# Redesigning a minibinder against a DUF6624 protein

Our target was a DUF6624 domain-containing protein from Alphaproteobacteria.

Target sequence: MAKAPSEELAELYRRTVEDQFARSHFSAVAEKSSWAADLPEPALAYAYYIIGSDVCSADAANMLWLKARLREHGWYTISKYGSSADLAAWILVQHADRDPAFQAEVLEMLEPLLIEKETQQKNYAYLYDRVAVNGNRPQRYGTQGRCISSKWEPREVEAPEELDARRAAVELEPEADYAARFTCPPA

Starting binder: SYIAFLEELIPELEEQASEDNEDEYFDDDFGGDDDDDDDFGGFRFLLLSPGLQLRIAREALALARQ

In silico complex, binder last:
Amino acid sequence: MAKAPSEELAELYRRTVEDQFARSHFSAVAEKSSWAADLPEPALAYAYYIIGSDVCSADAANMLWLKARLREHGWYTISKYGSSADLAAWILVQHADRDPAFQAEVLEMLEPLLIEKETQQKNYAYLYDRVAVNGNRPQRYGTQGRCISSKWEPREVEAPEELDARRAAVELEPEADYAARFTCPPA
Amino acid sequence: SYIAFLEELIPELEEQASEDNEDEYFDDDFGGDDDDDDDFGGFRFLLLSPGLQLRIAREALALARQ
């Protein structure tokens, strides 16, 4: 019995754990929250730069690693690798903004897997929007946004009046409920 | 070590997950403030809920102990 899937999954999960840990700490610094809430401005600026630099480096390394794996065996389908592997691989693709063509390639790889339930519909929706935003096109599902005047708002979306219907079709909550979950820095 | 790190991380995530009862994603863009855009403008963050992070960390620990 081959042991490559077990060892490969261990590396996939390690890269994902490290990705999420680093990003959670960058988020704390960017929002001046948690352990960063009381940092003096010079310390905060330094932490922002150092953690941000580490996140960028990890994104690049994870992207190169993942590209090689997907070339060898295709997607981490749920039936073969489990739902946690599908989720973990998707996170790394979502963070591969330095290569939008790769993200688009994965998006096309994921589309036929949806009907077989080999990848999650909401993850597909997030990647669809990531590809759209990186290509300067309107989103379909309103998953990508930014803080404007202390309030999170989605970037431009297609046909806004039908947005919540499109979101429901991929098992996403209404846009207003999603937007309400963000805490933005004070203006 | 990595195993030691996971053994400390998991209880932290368990505590956070009990406070945040639902698994959702937070996908954000730190380039949204127009005051003082940094070199990381357009920097994208997908943060899983603590519950989803916990699920992956537990898988990671189980494999690491093999």

Every structure and binding change here was computed, not observed in an experiment.

## Trial 1

Here's my read on L46->A with A60->P: probably a loss in affinity. The binder's L46 had touched the target's W90, I91, Q94 and H95. Alanine kept the backbone hydrogen bonds but packed only against H95. It may have been too small, though proline could also have strained the second helix.

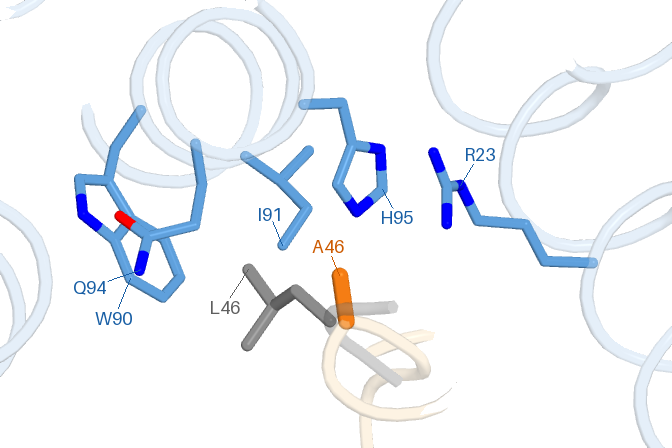
L46->A near the target's W90, I91 and H95, with the old side chain gray, the new one orange and target residues blue. Here and below, any dashes link polar atoms that lie close in one sampled model; the text follows the consensus of the predictions, so the two can differ.

## Trial 2

For L52->I, A57->I and L63->K, we expected weaker binding than the parent sequence's. I52 nearly lost the target's L87, and I57, like the alanine before it, only grazed V17. K63 kept leucine's neighbors, the target's L9, A10 and Y13, but its charge may have suited that nonpolar patch poorly.

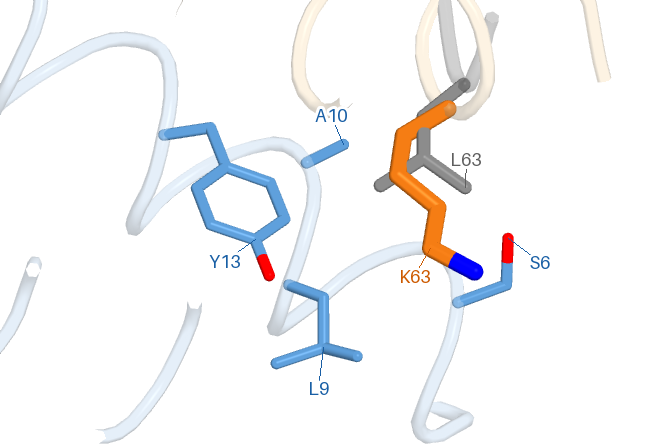
L63->K beside the target's L9, A10 and Y13.

## Trial 3

With F45->Y and E59->K, the binder was predicted to bind far worse. On the binder's second strand, residue 45 gave up the target's R23 and F26 for S27, perhaps to accommodate its new hydroxyl. K59 still touched the target's Y13 and S84, though with the charge reversed.

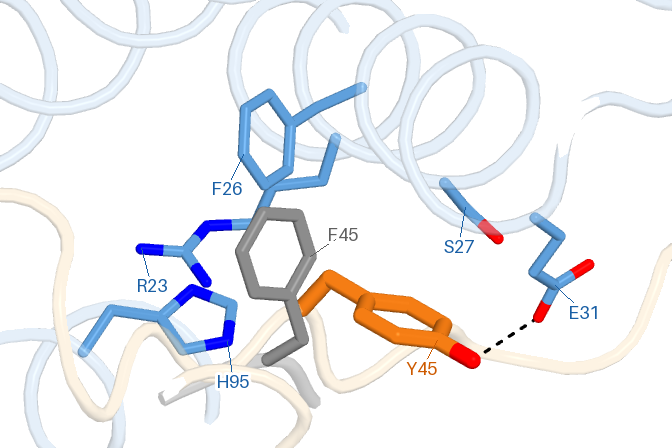
F45->Y near the target's R23, F26 and S27.

## Trial 4

Under E24->L and R55->E, predicted binding improved. In a binder loop, L24 still rested against the target's R181, while the binder's E22 took over the salt bridge. E55 lost arginine's hydrogen bond to the target's S84. These contacts didn't clearly explain the gain, but both replacements entered the parent sequence.

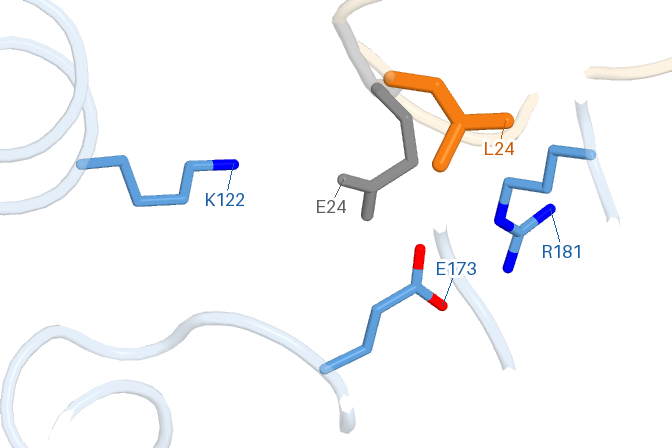
E24->L beside the target's R181.

## Trial 5

My read on Y2->H with A57->I was a probable drop in affinity. In the first helix, H2 touched the target's R14 as tyrosine had, and I57 now reached V17. Farther away, the binder's F30 lost the target's F26 and A30. The cause remained unclear.

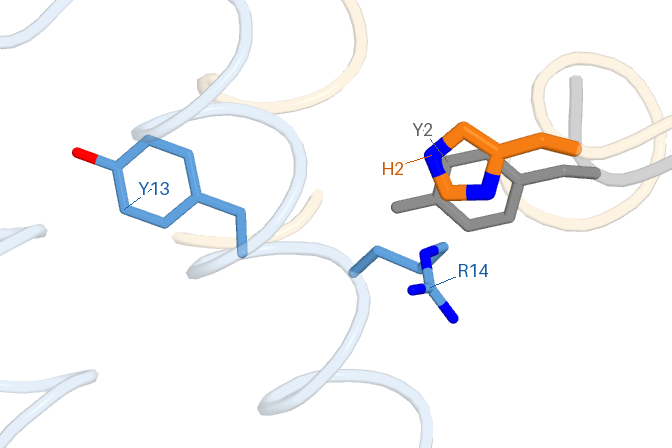
Y2->H near the target's Y13 and R14.

## Trial 6

We expected F26->E, D29->T and F43->M to bind more weakly than the parent sequence. The binder's F26 had lain against the target's R181 and F182, and glutamate surrendered that packing, a plausible cost. T29 lost the salt bridge to the target's R155, while M43 kept the target's F26 but traded G52 and C56 for V55.

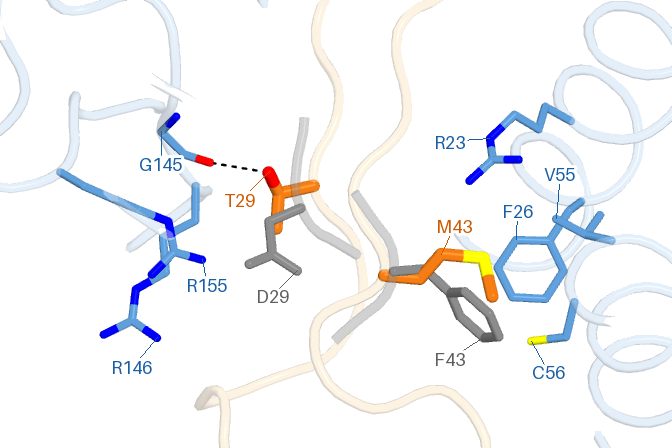
F43->M and D29->T near the target's F26, V55, G145 and R155.

## Trial 7

Given F45->V and L48->F, the modelled binder held its target less well. The smaller V45 lost the target's V55. F48 added packing against the target's Q20 and W90, but the binder's I56 lost L87 and A88. Perhaps the ring crowded its neighbor.

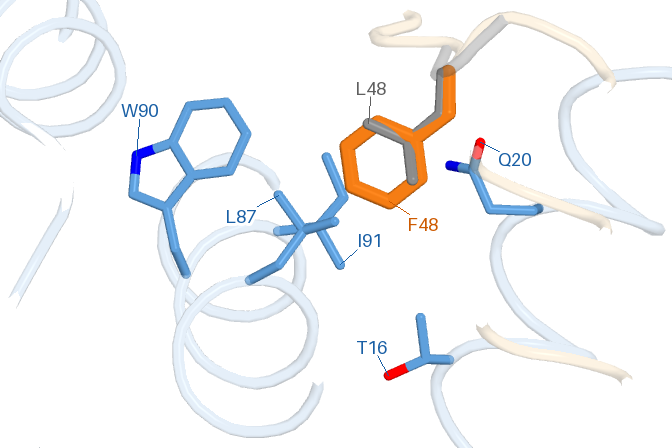
L48->F among the target's Q20, L87, W90 and I91.

## Trial 8

Under E15->A, D29->T and D38->E, predicted binding was essentially unaffected. Positions 15 and 38 had no lasting target contact before or after. T29 hydrogen-bonded to the target's G145 and R155 and leaned on R146, apparently making up for aspartate's salt bridge. We kept the parent sequence.

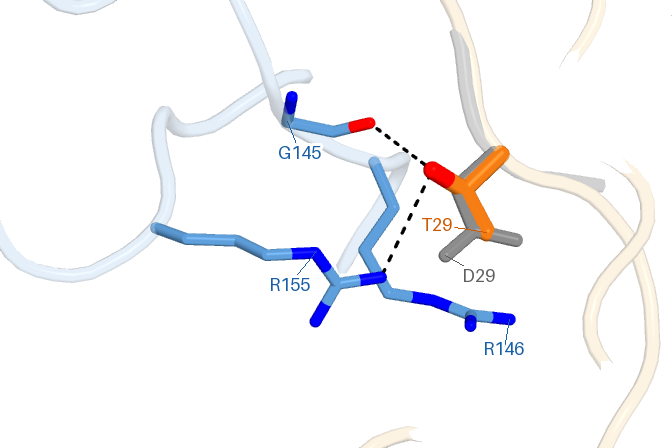
D29->T beside the target's G145, R146 and R155.

## Trial 9

Here's how I read Y25->W with L52->Y: probably a large loss in affinity. On the first strand, Y25 had nestled among the target's L87, W90, N123 and Y126, hydrogen-bonding to N123. Tryptophan held no stable contact, suggesting it was too bulky. Y52 packed more closely against the target's L87 than leucine had.

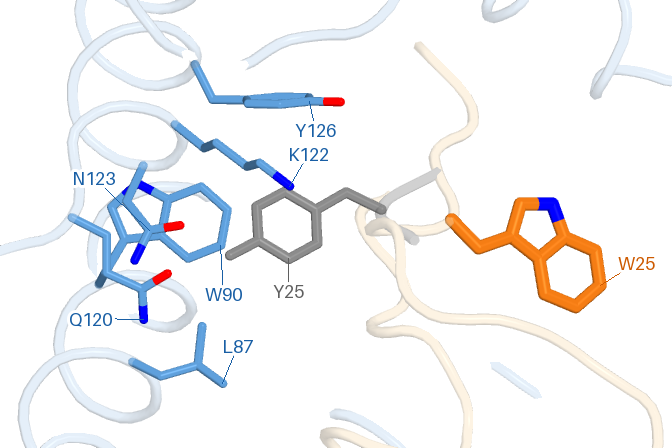
Y25->W near the target's L87, W90, N123 and Y126.

## Trial 10

For P11->A and L46->T, we expected binding on par with the parent sequence's. Position 11 stayed clear of the target. T46 kept leucine's backbone bonds and its contact with the target's W90, reached I91, and added hydrogen bonds to Q94 and R130. This partly polar pocket seemed to accept threonine, but neither replacement was retained.

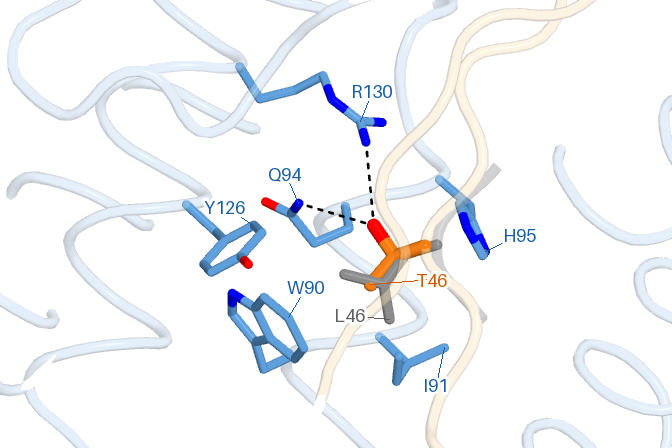
L46->T among the target's W90, I91, Q94 and R130.

## Trial 11

With L6->I, D27->E and L48->Y, the binder was predicted to bind much worse. L6 had touched the target's V17, D27 had paired with R130, and L48 had packed against L87 and I91. The variant could not be placed reliably on the target, so there were no new contacts to interpret.

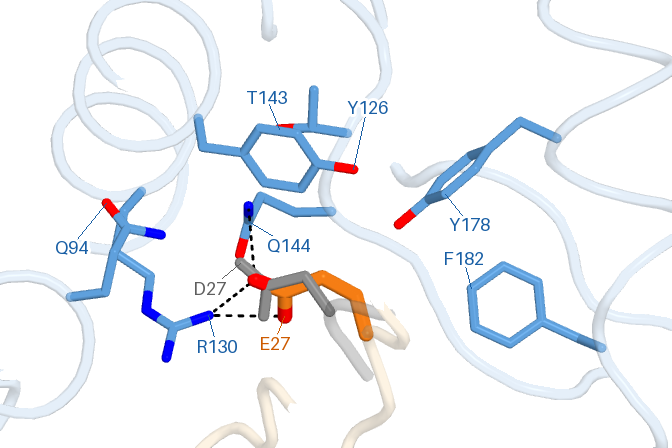
D27->E with the target's Q94, R130 and Q144.

## Trial 12

Under D28->K, D29->T and L46->T, computed binding was better, and all three joined the parent sequence. D28 had sat near the target's like-charged E31. Lysine formed a salt bridge there, while giving up W152 and F182. T29 again bonded to the target's G145 and R155, and T46 to Q94.

Both threonines had appeared in neutral trials, which hinted that the charge reversal mattered, although it was never tested alone.

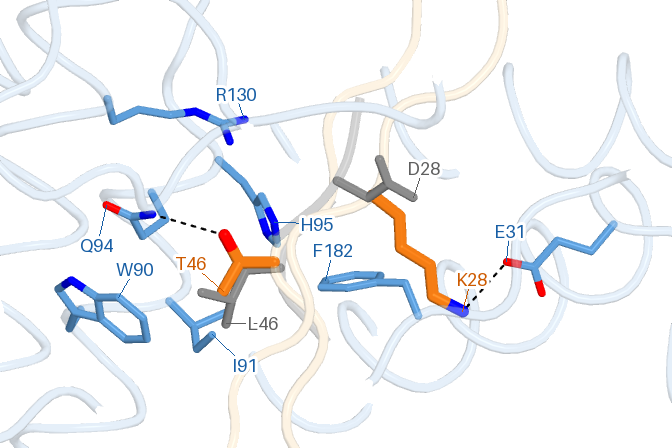
L46->T and D28->K near the target's W90, Q94 and E31.

## Trial 13

I read F43->I, I56->F and E59->I as a likely loss in affinity. I43 no longer reached the target's Y48 and C56. On the second helix, F56 kept isoleucine's partners and added the target's S84, while I59 still touched Y13. Lost packing at 43 or extra bulk at 56 may have contributed.

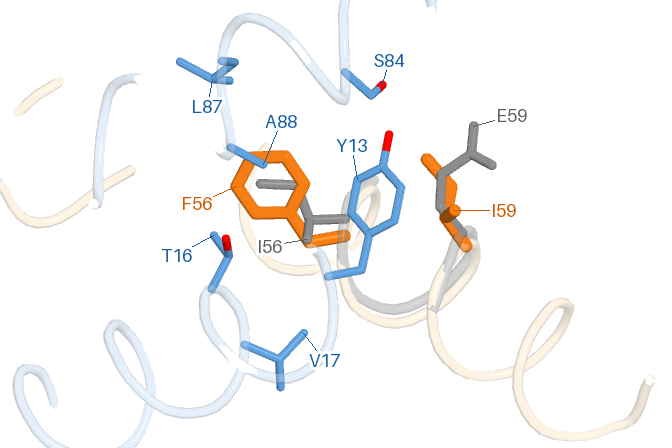
I56->F and E59->I near the target's Y13, T16, S84 and L87.

## Trial 14

For D27->E, F43->M and R65->K, expected binding matched the parent sequence's. The longer E27 preserved the salt bridge to the target's R130 and added hydrogen bonds to Q94 and Q144, so either acid seemed to fit. M43 traded the target's Y48 and C56 for V55, and position 65 stayed out of contact. Nothing was carried forward.

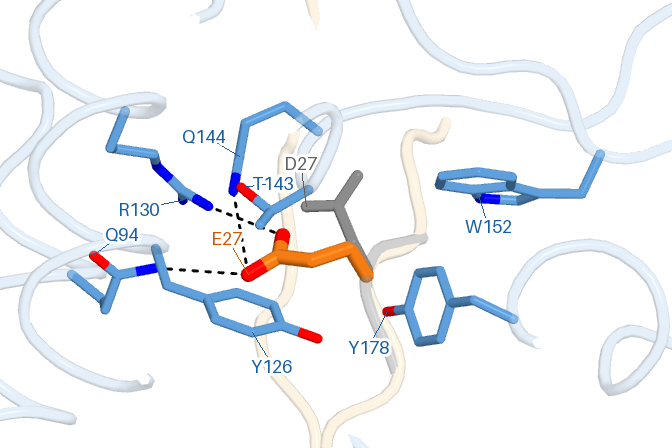
D27->E among the target's Q94, R130 and Q144.

## Trial 15

With Y25->I, D27->E and F43->M, the binder was predicted to bind about equally well, so the parent sequence stood. I25 lost the target's L87, K122 and N123 but kept W90 and Y126, suggesting that a ring wasn't essential. E27 again paired with the target's R130, and M43 touched its F26 and V55.

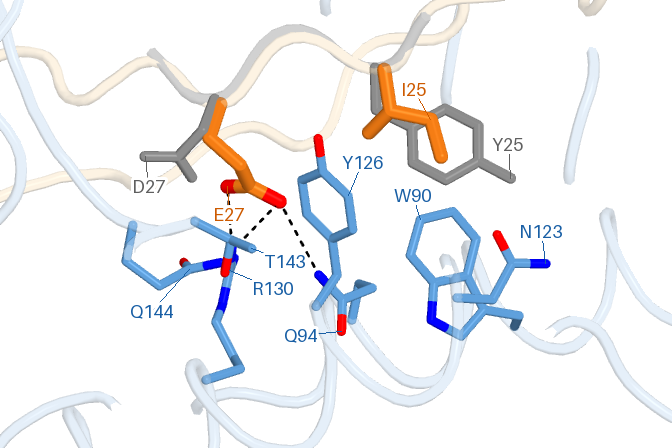
D27->E and Y25->I near the target's W90, Y126 and R130.

## The best design

The best design came from trial 12 and carried E24->L, D28->K, D29->T, L46->T and R55->E. Its interface was modelled with confidence, and its predicted binding was far better than the starting binder's.

Final sequence: SYIAFLEELIPELEEQASEDNEDLYFDKTFGGDDDDDDDFGGFRFTLLSPGLQLEIAREALALARQ

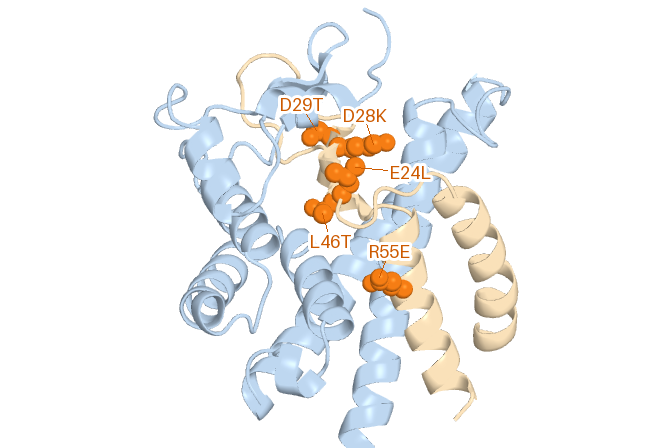
The final complex, with the target pale blue, the binder pale orange and the changed side chains as orange spheres.

## What this target wants

Most replacements came in groups, so these preferences were inferences. On the binder's first strand, the predictions favored tyrosine or isoleucine at 25 against the target's W90 and Y126, and phenylalanine at 26 against F182. They also favored an acid at 27 for the target's R130, lysine at 28 for E31, and threonine or aspartate at 29 for R155.

On the second strand, they favored phenylalanine or methionine at 43 and phenylalanine at 45, both against the target's F26. Threonine or leucine suited 46 beside the target's W90, and leucine suited 48 beside L87 and I91. In the second helix, I56 and L63 supplied nonpolar packing around the target's Y13.

The predictions argued against tryptophan at 25, rings at 48 or 56, tyrosine or valine at 45, alanine at 46, and charges at 26 or 63. A side chain that touched more of the target did not necessarily improve predicted binding.